# Nanobody design against a Pullulanibacillus post-transcriptional regulator

The target was a post-transcriptional regulator from Pullulanibacillus, possibly just one domain of it. The site was a helical surface and an adjoining loop, where exposed hydrophobic side chains lay among charged ones.

Target sequence: MHTMDKPIVHGEWDKRLQDLKPFIESKLQEFRLLGLTHIKEKELWAFIKEKMEKEGKKQKKQEWHLYEVVGHIMSVSVNDYMNKIRLEMFQGEDLLTMTQELL

Starting nanobody (VHH): QVQLQESGGGLVQSGGSLRLSCAASRNIISILAVGWYRQAPGNQRELVASIFIDGTIDYVDSVKGRFTISRDIAENTVYLQMNSLNPEDTAVYYCKGLREVNGIITAYWGKGTQVTVSS

A model of the two together, with the target as the first chain:
């Protein structure tokens, strides 16, 4: 094993962002072609990190190989993202708190 | 800033129809989903129908076949066509829009429009 196989500490995926960026950009283009034309790279990457954070905590995973992170980027789907939106519509957060937040 | 404005409410006899509109103040390009909710006196606000940016639509069972949600992207408006109304449909109807800003999904609500169905 060589330096390119050095694992990423759980939650610190941004330290290797330059290595991951081409894959994130490819996934972003996929999302936009499938109808999510206004999603930004930052938002997509945040969604992917959220999934990895939950997966790593469930498995008590402390380190990630680069290929594992790339695998998560490549496997995320528009349907996964839309399911998050559906849950937010159906379950909702505290409506009083949200209506008191002025934009 | 996004503002939502409902219109089209009113008084209608049982068996009648109304069409509600939810107009967005800006391009709906940042609106991921729009839902219609209703709240009758003494009850909690409940989801009635929703339409998502990918075109999928959901209804609560009590309105299936009677209500139709649709959108007009060019007009920045979501509609709720309500047919075969009965007194149990009497409520204030609210539209809710979901928007993602900086990775956070935020809900925006209209002010509501009253629908009253008389026997």
């Amino acid at each position: 094993m060589h330096t390119m196989d050095k694992p990423i500490v759980h939650g610190e995926w941004d330290k290797r962002l330059q290595d991951l960026k081409p894959f994130i950009e490819s996934k972003l283009q996929e999302f936009r072609l499938l109808g999510l034309t206004h999603i930004k790279e930052k938002e997509l990457w945040a969604f992917i990190k959220e999934k990895m954070e939950k997966e790593g905590k469930k498995q008590k995973k402390q380190e990630w190989h680069l290929y594992e992170v790339v695998g998560h980027i490549m496997s995320v789907s528009v349907n996964d993202y839309m399911n998050k939106i559906r849950l937010e519509m159906f379950q909702g957060e505290d409506l009083l708190t949200m209506t008191q937040e002025l934009l | 800033q996004v503002q939502l404005q409902e219109s089209g409410g009113g008084l209608v006899q049982s068996g009648g129809s109304l069409r509600l509109s939810c107009a967005a103040s800006r391009n709906i390009i940042s609106i991921l989903a729009v839902g219609w909710y209703r709240q009758a006196p003494g009850n909690q606000r409940e989801l009635v129908a929703s339409i998502f940016i990918d075109g999928t639509i959901d209804y609560v069972d009590s309105v299936k076949g009677r209500f139709t949600i649709s959108r007009d992207i060019a007009e920045n408006t979501v509609y709720l066509q309500m047919n075969s109304l009965n007194p149990e449909d009497t409520a204030v109807y609210y539209c809710k829009g979901l928007r993602e800003v900086n990775g956070i999904i935020t809900a925006y609500w209209g002010k509501g429009t009253q629908v009253t169905v008389s026997s």

All structures and binding effects here were computed, and only experiments could confirm them. Numbering is sequential along each chain, not an antibody scheme. Each variant was compared with the template, the best design up to that point.

## The nanobody face around target Met89 and Glu43

The first variant combined A33D, D54G, E100M and A107V. Ala33 had grazed target Ile85 and Met89, Asp54 had lain against target Met82 and salt-bridged Arg86, and Glu100 had hydrogen-bonded target Tyr81 while pressing against Glu43. Ala107 had no stable contact. The variant was expected to be a much weaker binder. It had no reliable pose, and the four changes could not be separated.

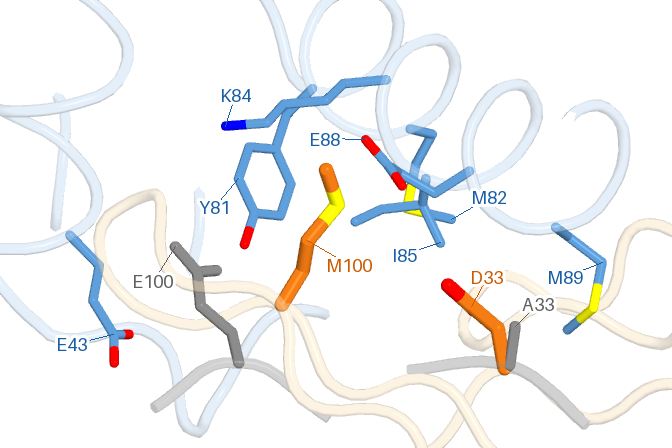
E100M and A33D overlaid on the template's pose near target Glu43, Tyr81, Ile85 and Met89, with old side chains gray, new ones orange and target residues blue. These views use one predicted model apiece and draw its polar contacts as dashes; the text counts only contacts that most of the models share.

G35L replaced a CDR1 glycine that just reached target Met89. The modelled interaction got far weaker. No dependable pose emerged, perhaps because leucine filled space that the methionine needed.

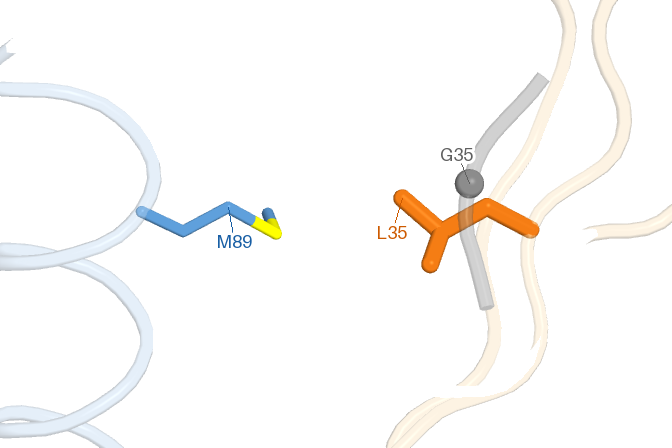
G35L beside target Met89.

In CDR3, L98F changed a leucine resting on target Glu88 and Met89. This was predicted to diminish binding, and the pose became uncertain. A rigid ring may have fitted less well than the smaller, branched leucine.

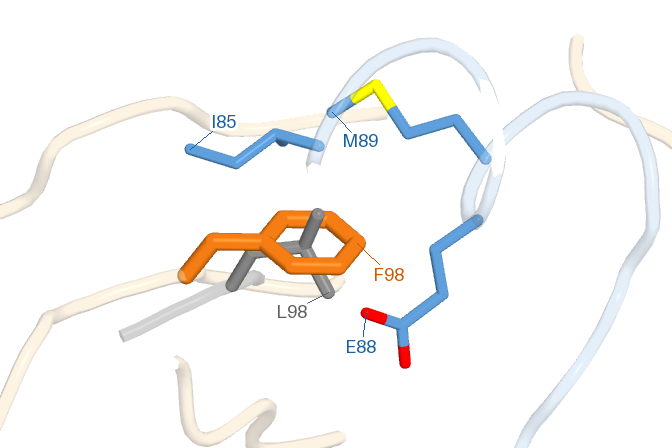
L98F with target Ile85, Glu88 and Met89.

K96F, E100Y, G103R and A107L came together. Lys96 had leaned on target Met89 and Glu100 had met Glu43 and Tyr81, while the other two lacked lasting contacts. Predicted binding fell sharply. With no trustworthy pose, crowding by four larger side chains was only a guess.

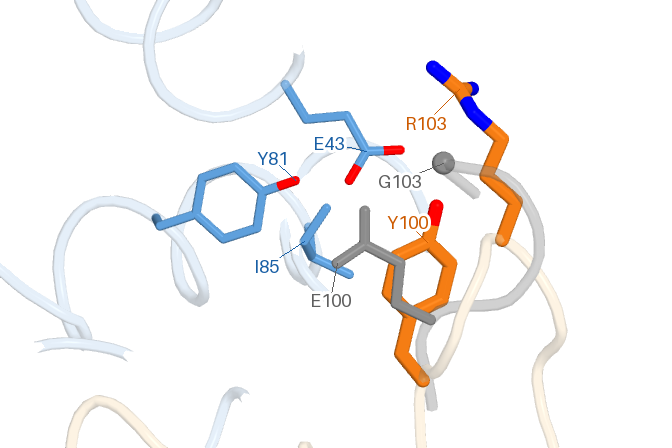
E100Y and G103R near target Glu43, Tyr81 and Ile85.

T106I altered a CDR3 threonine with no consistent target contact. The modelled interaction stayed about the same, so the template was kept. The pose shifted, but isoleucine found no partner either, which probably explained the indifference.

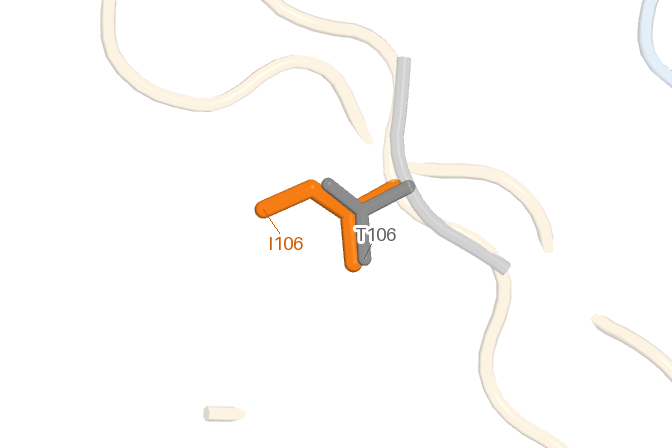
T106I, with the old binder overlaid on the new pose and no target residue close enough to draw.

K96W removed the lysine lying against target Met89, and Y108F changed a tyrosine without a regular partner. The pair was expected to make a far weaker binder. The complex could not be modelled confidently. Tryptophan might have crowded Met89, though neither change was tested alone.

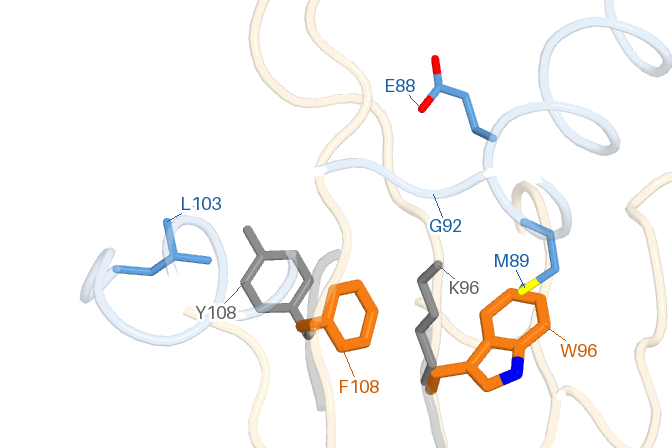
K96W and Y108F overlaid on the template's pose near target Glu88, Met89, Gly92 and Leu103.

G103D added an acid where glycine had made no sustained contact. Predicted binding was essentially unchanged, and the template stayed. In a shifted pose, Asp103 touched target Ala46, which apparently offered a carboxylate little.

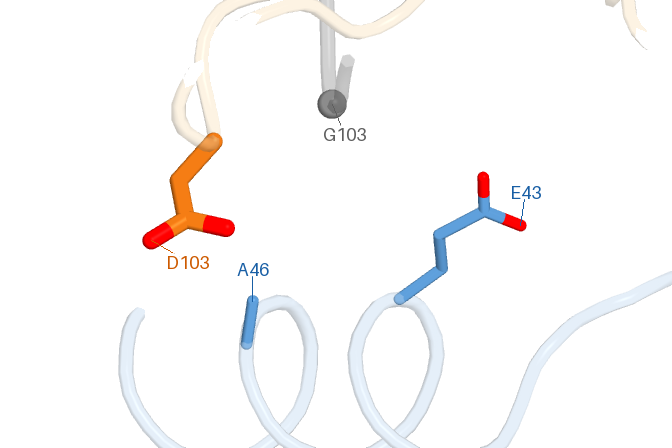
G103D with target Glu43 and Ala46.

A33D was then tried alone, replacing the alanine that brushed target Ile85 and Met89. It was predicted to diminish binding severely. No convincing pose remained, probably because a charge among those hydrophobic residues would lose its water without gaining a partner. This change could by itself have accounted for the first variant's result.

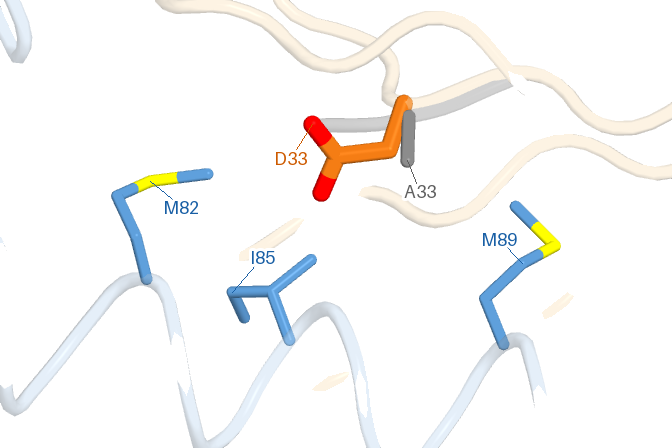
A33D overlaid on the template's pose near target Met82, Ile85 and Met89.

## CDR2 and the residues around the hydrophobic patch

D54G, also alone, removed the side chain that contacted target Met82 and paired with Arg86. The modelled interaction got weaker, leaving the pose unresolved. Glycine presumably gave up those contacts without supplying any others, and may have loosened the loop.

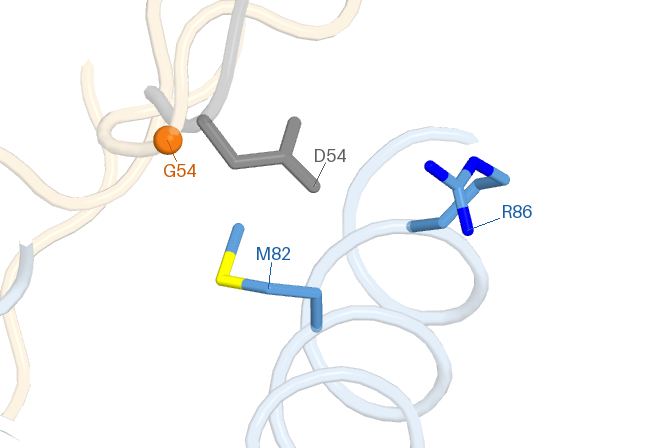
D54G with target Met82 and Arg86.

G35M and K96M changed two nanobody residues facing target Met89, the glycine touching it lightly and the lysine more fully. This variant was expected to be a weaker binder. It lacked a reliable pose. Crowding at position 35 would agree with G35L, but K96M could also have contributed.

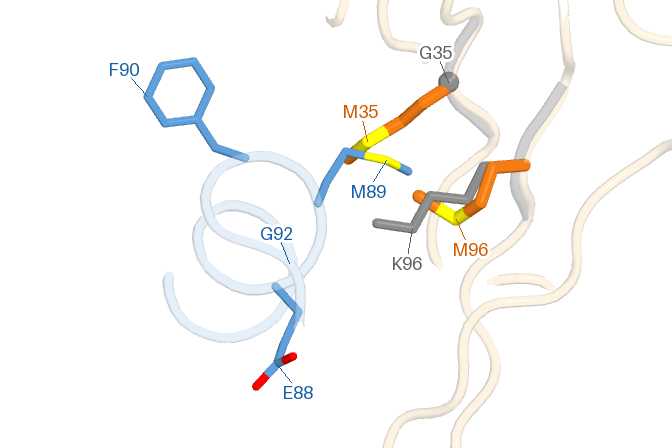
K96M and G35M overlaid on the template's pose near target Glu88, Met89 and Phe90.

F52E swapped out the CDR2 ring nestled among target Met82, Ile85, Arg86 and Met89. Computed binding became much weaker, and no pose could be trusted. Even with Arg86 nearby, glutamate seemed a poor substitute for a broad hydrophobic surface.

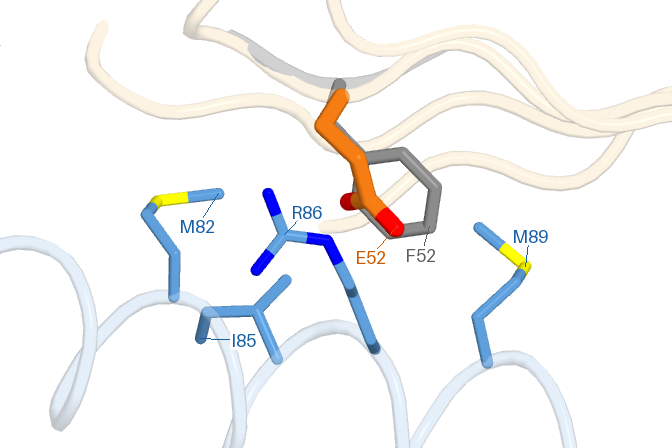
F52E overlaid on the template's pose among target Met82, Ile85, Arg86 and Met89.

## The CDR loops at the edges of the site

E100P, V101S, I104V and T106N remodelled CDR3. Only Glu100 had held steady contacts, hydrogen-bonding target Tyr81 but lying close to the like charge of Glu43. The set was predicted to boost binding and became the template.

The pose shifted, with Pro100 against target Glu43, Ser101 just reaching it, and Val104 and Asn106 still unengaged. Nanobody Leu32 gained target Tyr81, while Ile105 lost target Glu88. Relief of charge repulsion may have helped, but the earlier variants carrying Met100 or Tyr100 had also removed that charge. Loop shape could have mattered too, and no single change could be credited.

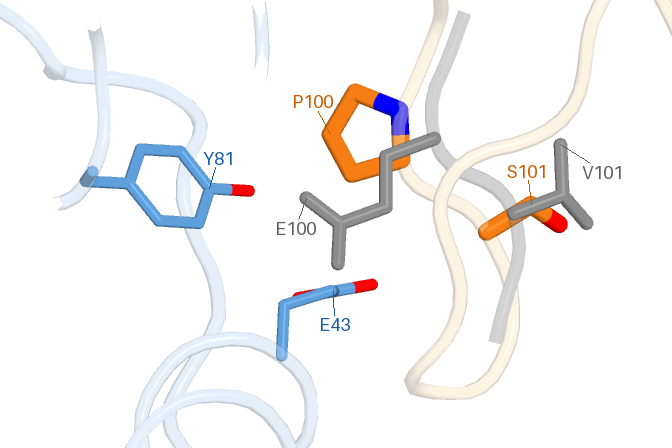
E100P and V101S with target Glu43 and Tyr81.

D54R reversed the charge of the aspartate that sat against target Met82 and salt-bridged Arg86. The modelled interaction got stronger, and the change was carried forward.

Arg54 hydrogen-bonded target Asn79 and the Leu34 backbone, and lay along Leu36 and Val78. Nanobody Asp58 took over the salt bridge to Arg86, and the Gly103 backbone bonded to target Glu43. Lost were Thr56's hydrogen bond to Arg86 and the packing of Lys96 on Met89 and Ile105 on Lys84. Unlike glycine, arginine apparently repaid the loss of aspartate, its long chain and polar tip reaching a new patch.

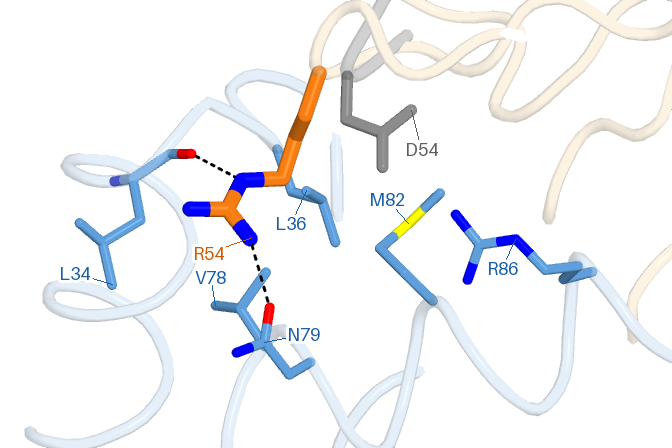
D54R with target Leu34, Leu36, Val78, Asn79, Met82 and Arg86.

F52P and I53E replaced the ring spanning target Met82, Ile85, Arg86 and Met89 and the isoleucine next to Met82. The result was expected to be a much weaker binder.

Pro52 only grazed Met82, and Glu53 skimmed it and target residues 35 to 38. Arg54 lost Leu36 and Asn79, Leu32 traded target Tyr81 for Ile39, and Lys96 regained Met89. Losing the ring was a likely cause, as with F52E, although I53E was not isolated.

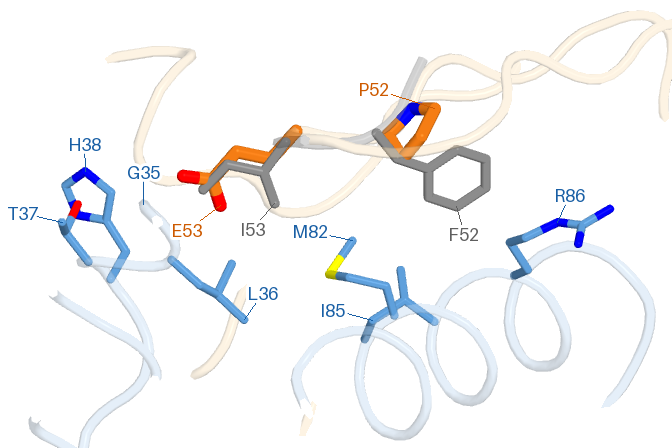
I53E and F52P near target Leu36, His38, Met82, Ile85 and Arg86.

P100R changed the proline resting on target Glu43. It was predicted to diminish binding greatly. No credible pose was found, so contacts could not explain why an opposite charge fared so poorly. Proline's compactness or its restraint on the loop may have mattered more.

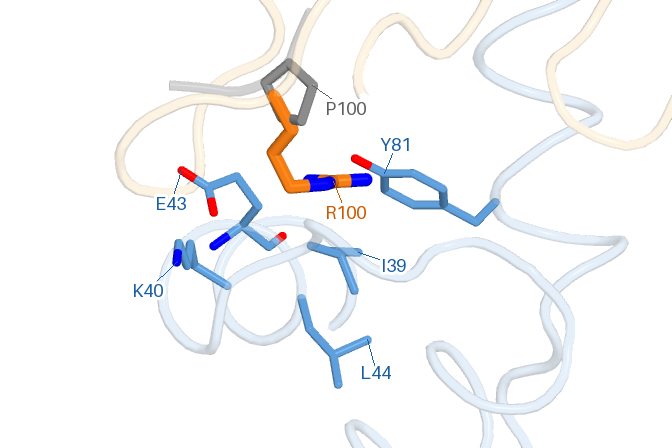
P100R overlaid on the template's pose near target Lys40, Glu43 and Tyr81.

I29L and T56S changed an isoleucine lying against target His38 and a threonine now only brushing Arg86. Together they were predicted to boost binding, and both were kept. Leu29 formed a backbone hydrogen bond with His38, Ser56 hydrogen-bonded Arg86, and nanobody Ile53 gained target Leu36. Removing two beta-branched side chains may have let the loops settle, though their shares were unknown.

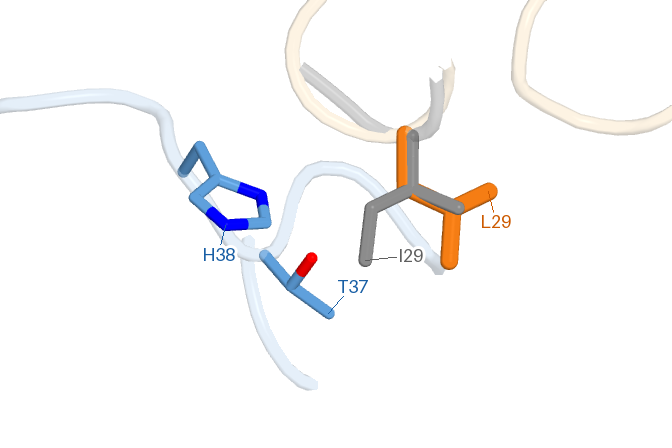
I29L beside target Thr37 and His38.

## The whole interface

That variant was the best overall, carrying I29L, D54R, T56S, E100P, V101S, I104V and T106N. It had a confidently modelled interface and was expected to be a far stronger binder than the starting nanobody.

Final sequence: QVQLQESGGGLVQSGGSLRLSCAASRNILSILAVGWYRQAPGNQRELVASIFIRGSIDYVDSVKGRFTISRDIAENTVYLQMNSLNPEDTAVYYCKGLRPSNGVINAYWGKGTQVTVSS

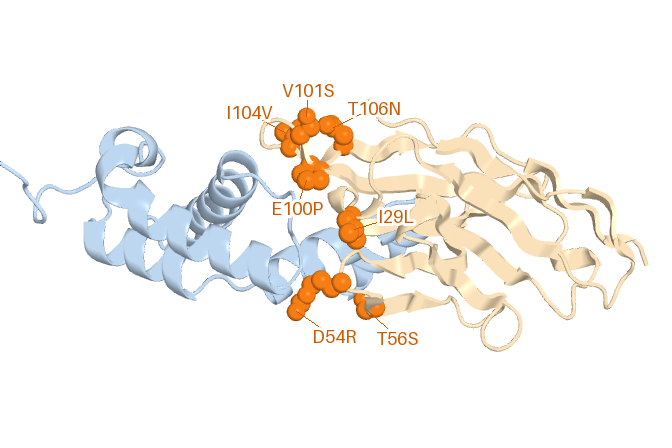
The whole final complex, with the target pale blue, the nanobody pale orange and side chains that differ from the start as orange spheres.

The predictions favored a close hydrophobic fit over target Met82, Ile85, Met89 and Phe90. The nanobody supplied it with an aromatic ring at 52, aliphatic residues at 32, 47, 53 and 98, Tyr37 bonding to the Met89 backbone, and small residues at 33 and 35.

Around that core, they favored arginine at 54 reaching target Leu34 and Asn79, with Ser56 and Asp58 holding Arg86. CDR3 fared best with Pro100 against target Glu43, while Asn102 and Gly103 hydrogen-bonded the Lys42–Glu43 edge.

The changes to avoid, by these predictions, were acids at 33 or 52, bulk at 35, phenylalanine at 98, glycine at 54 and arginine at 100. Aromatics at 96 were also suspect, though tested only alongside other changes.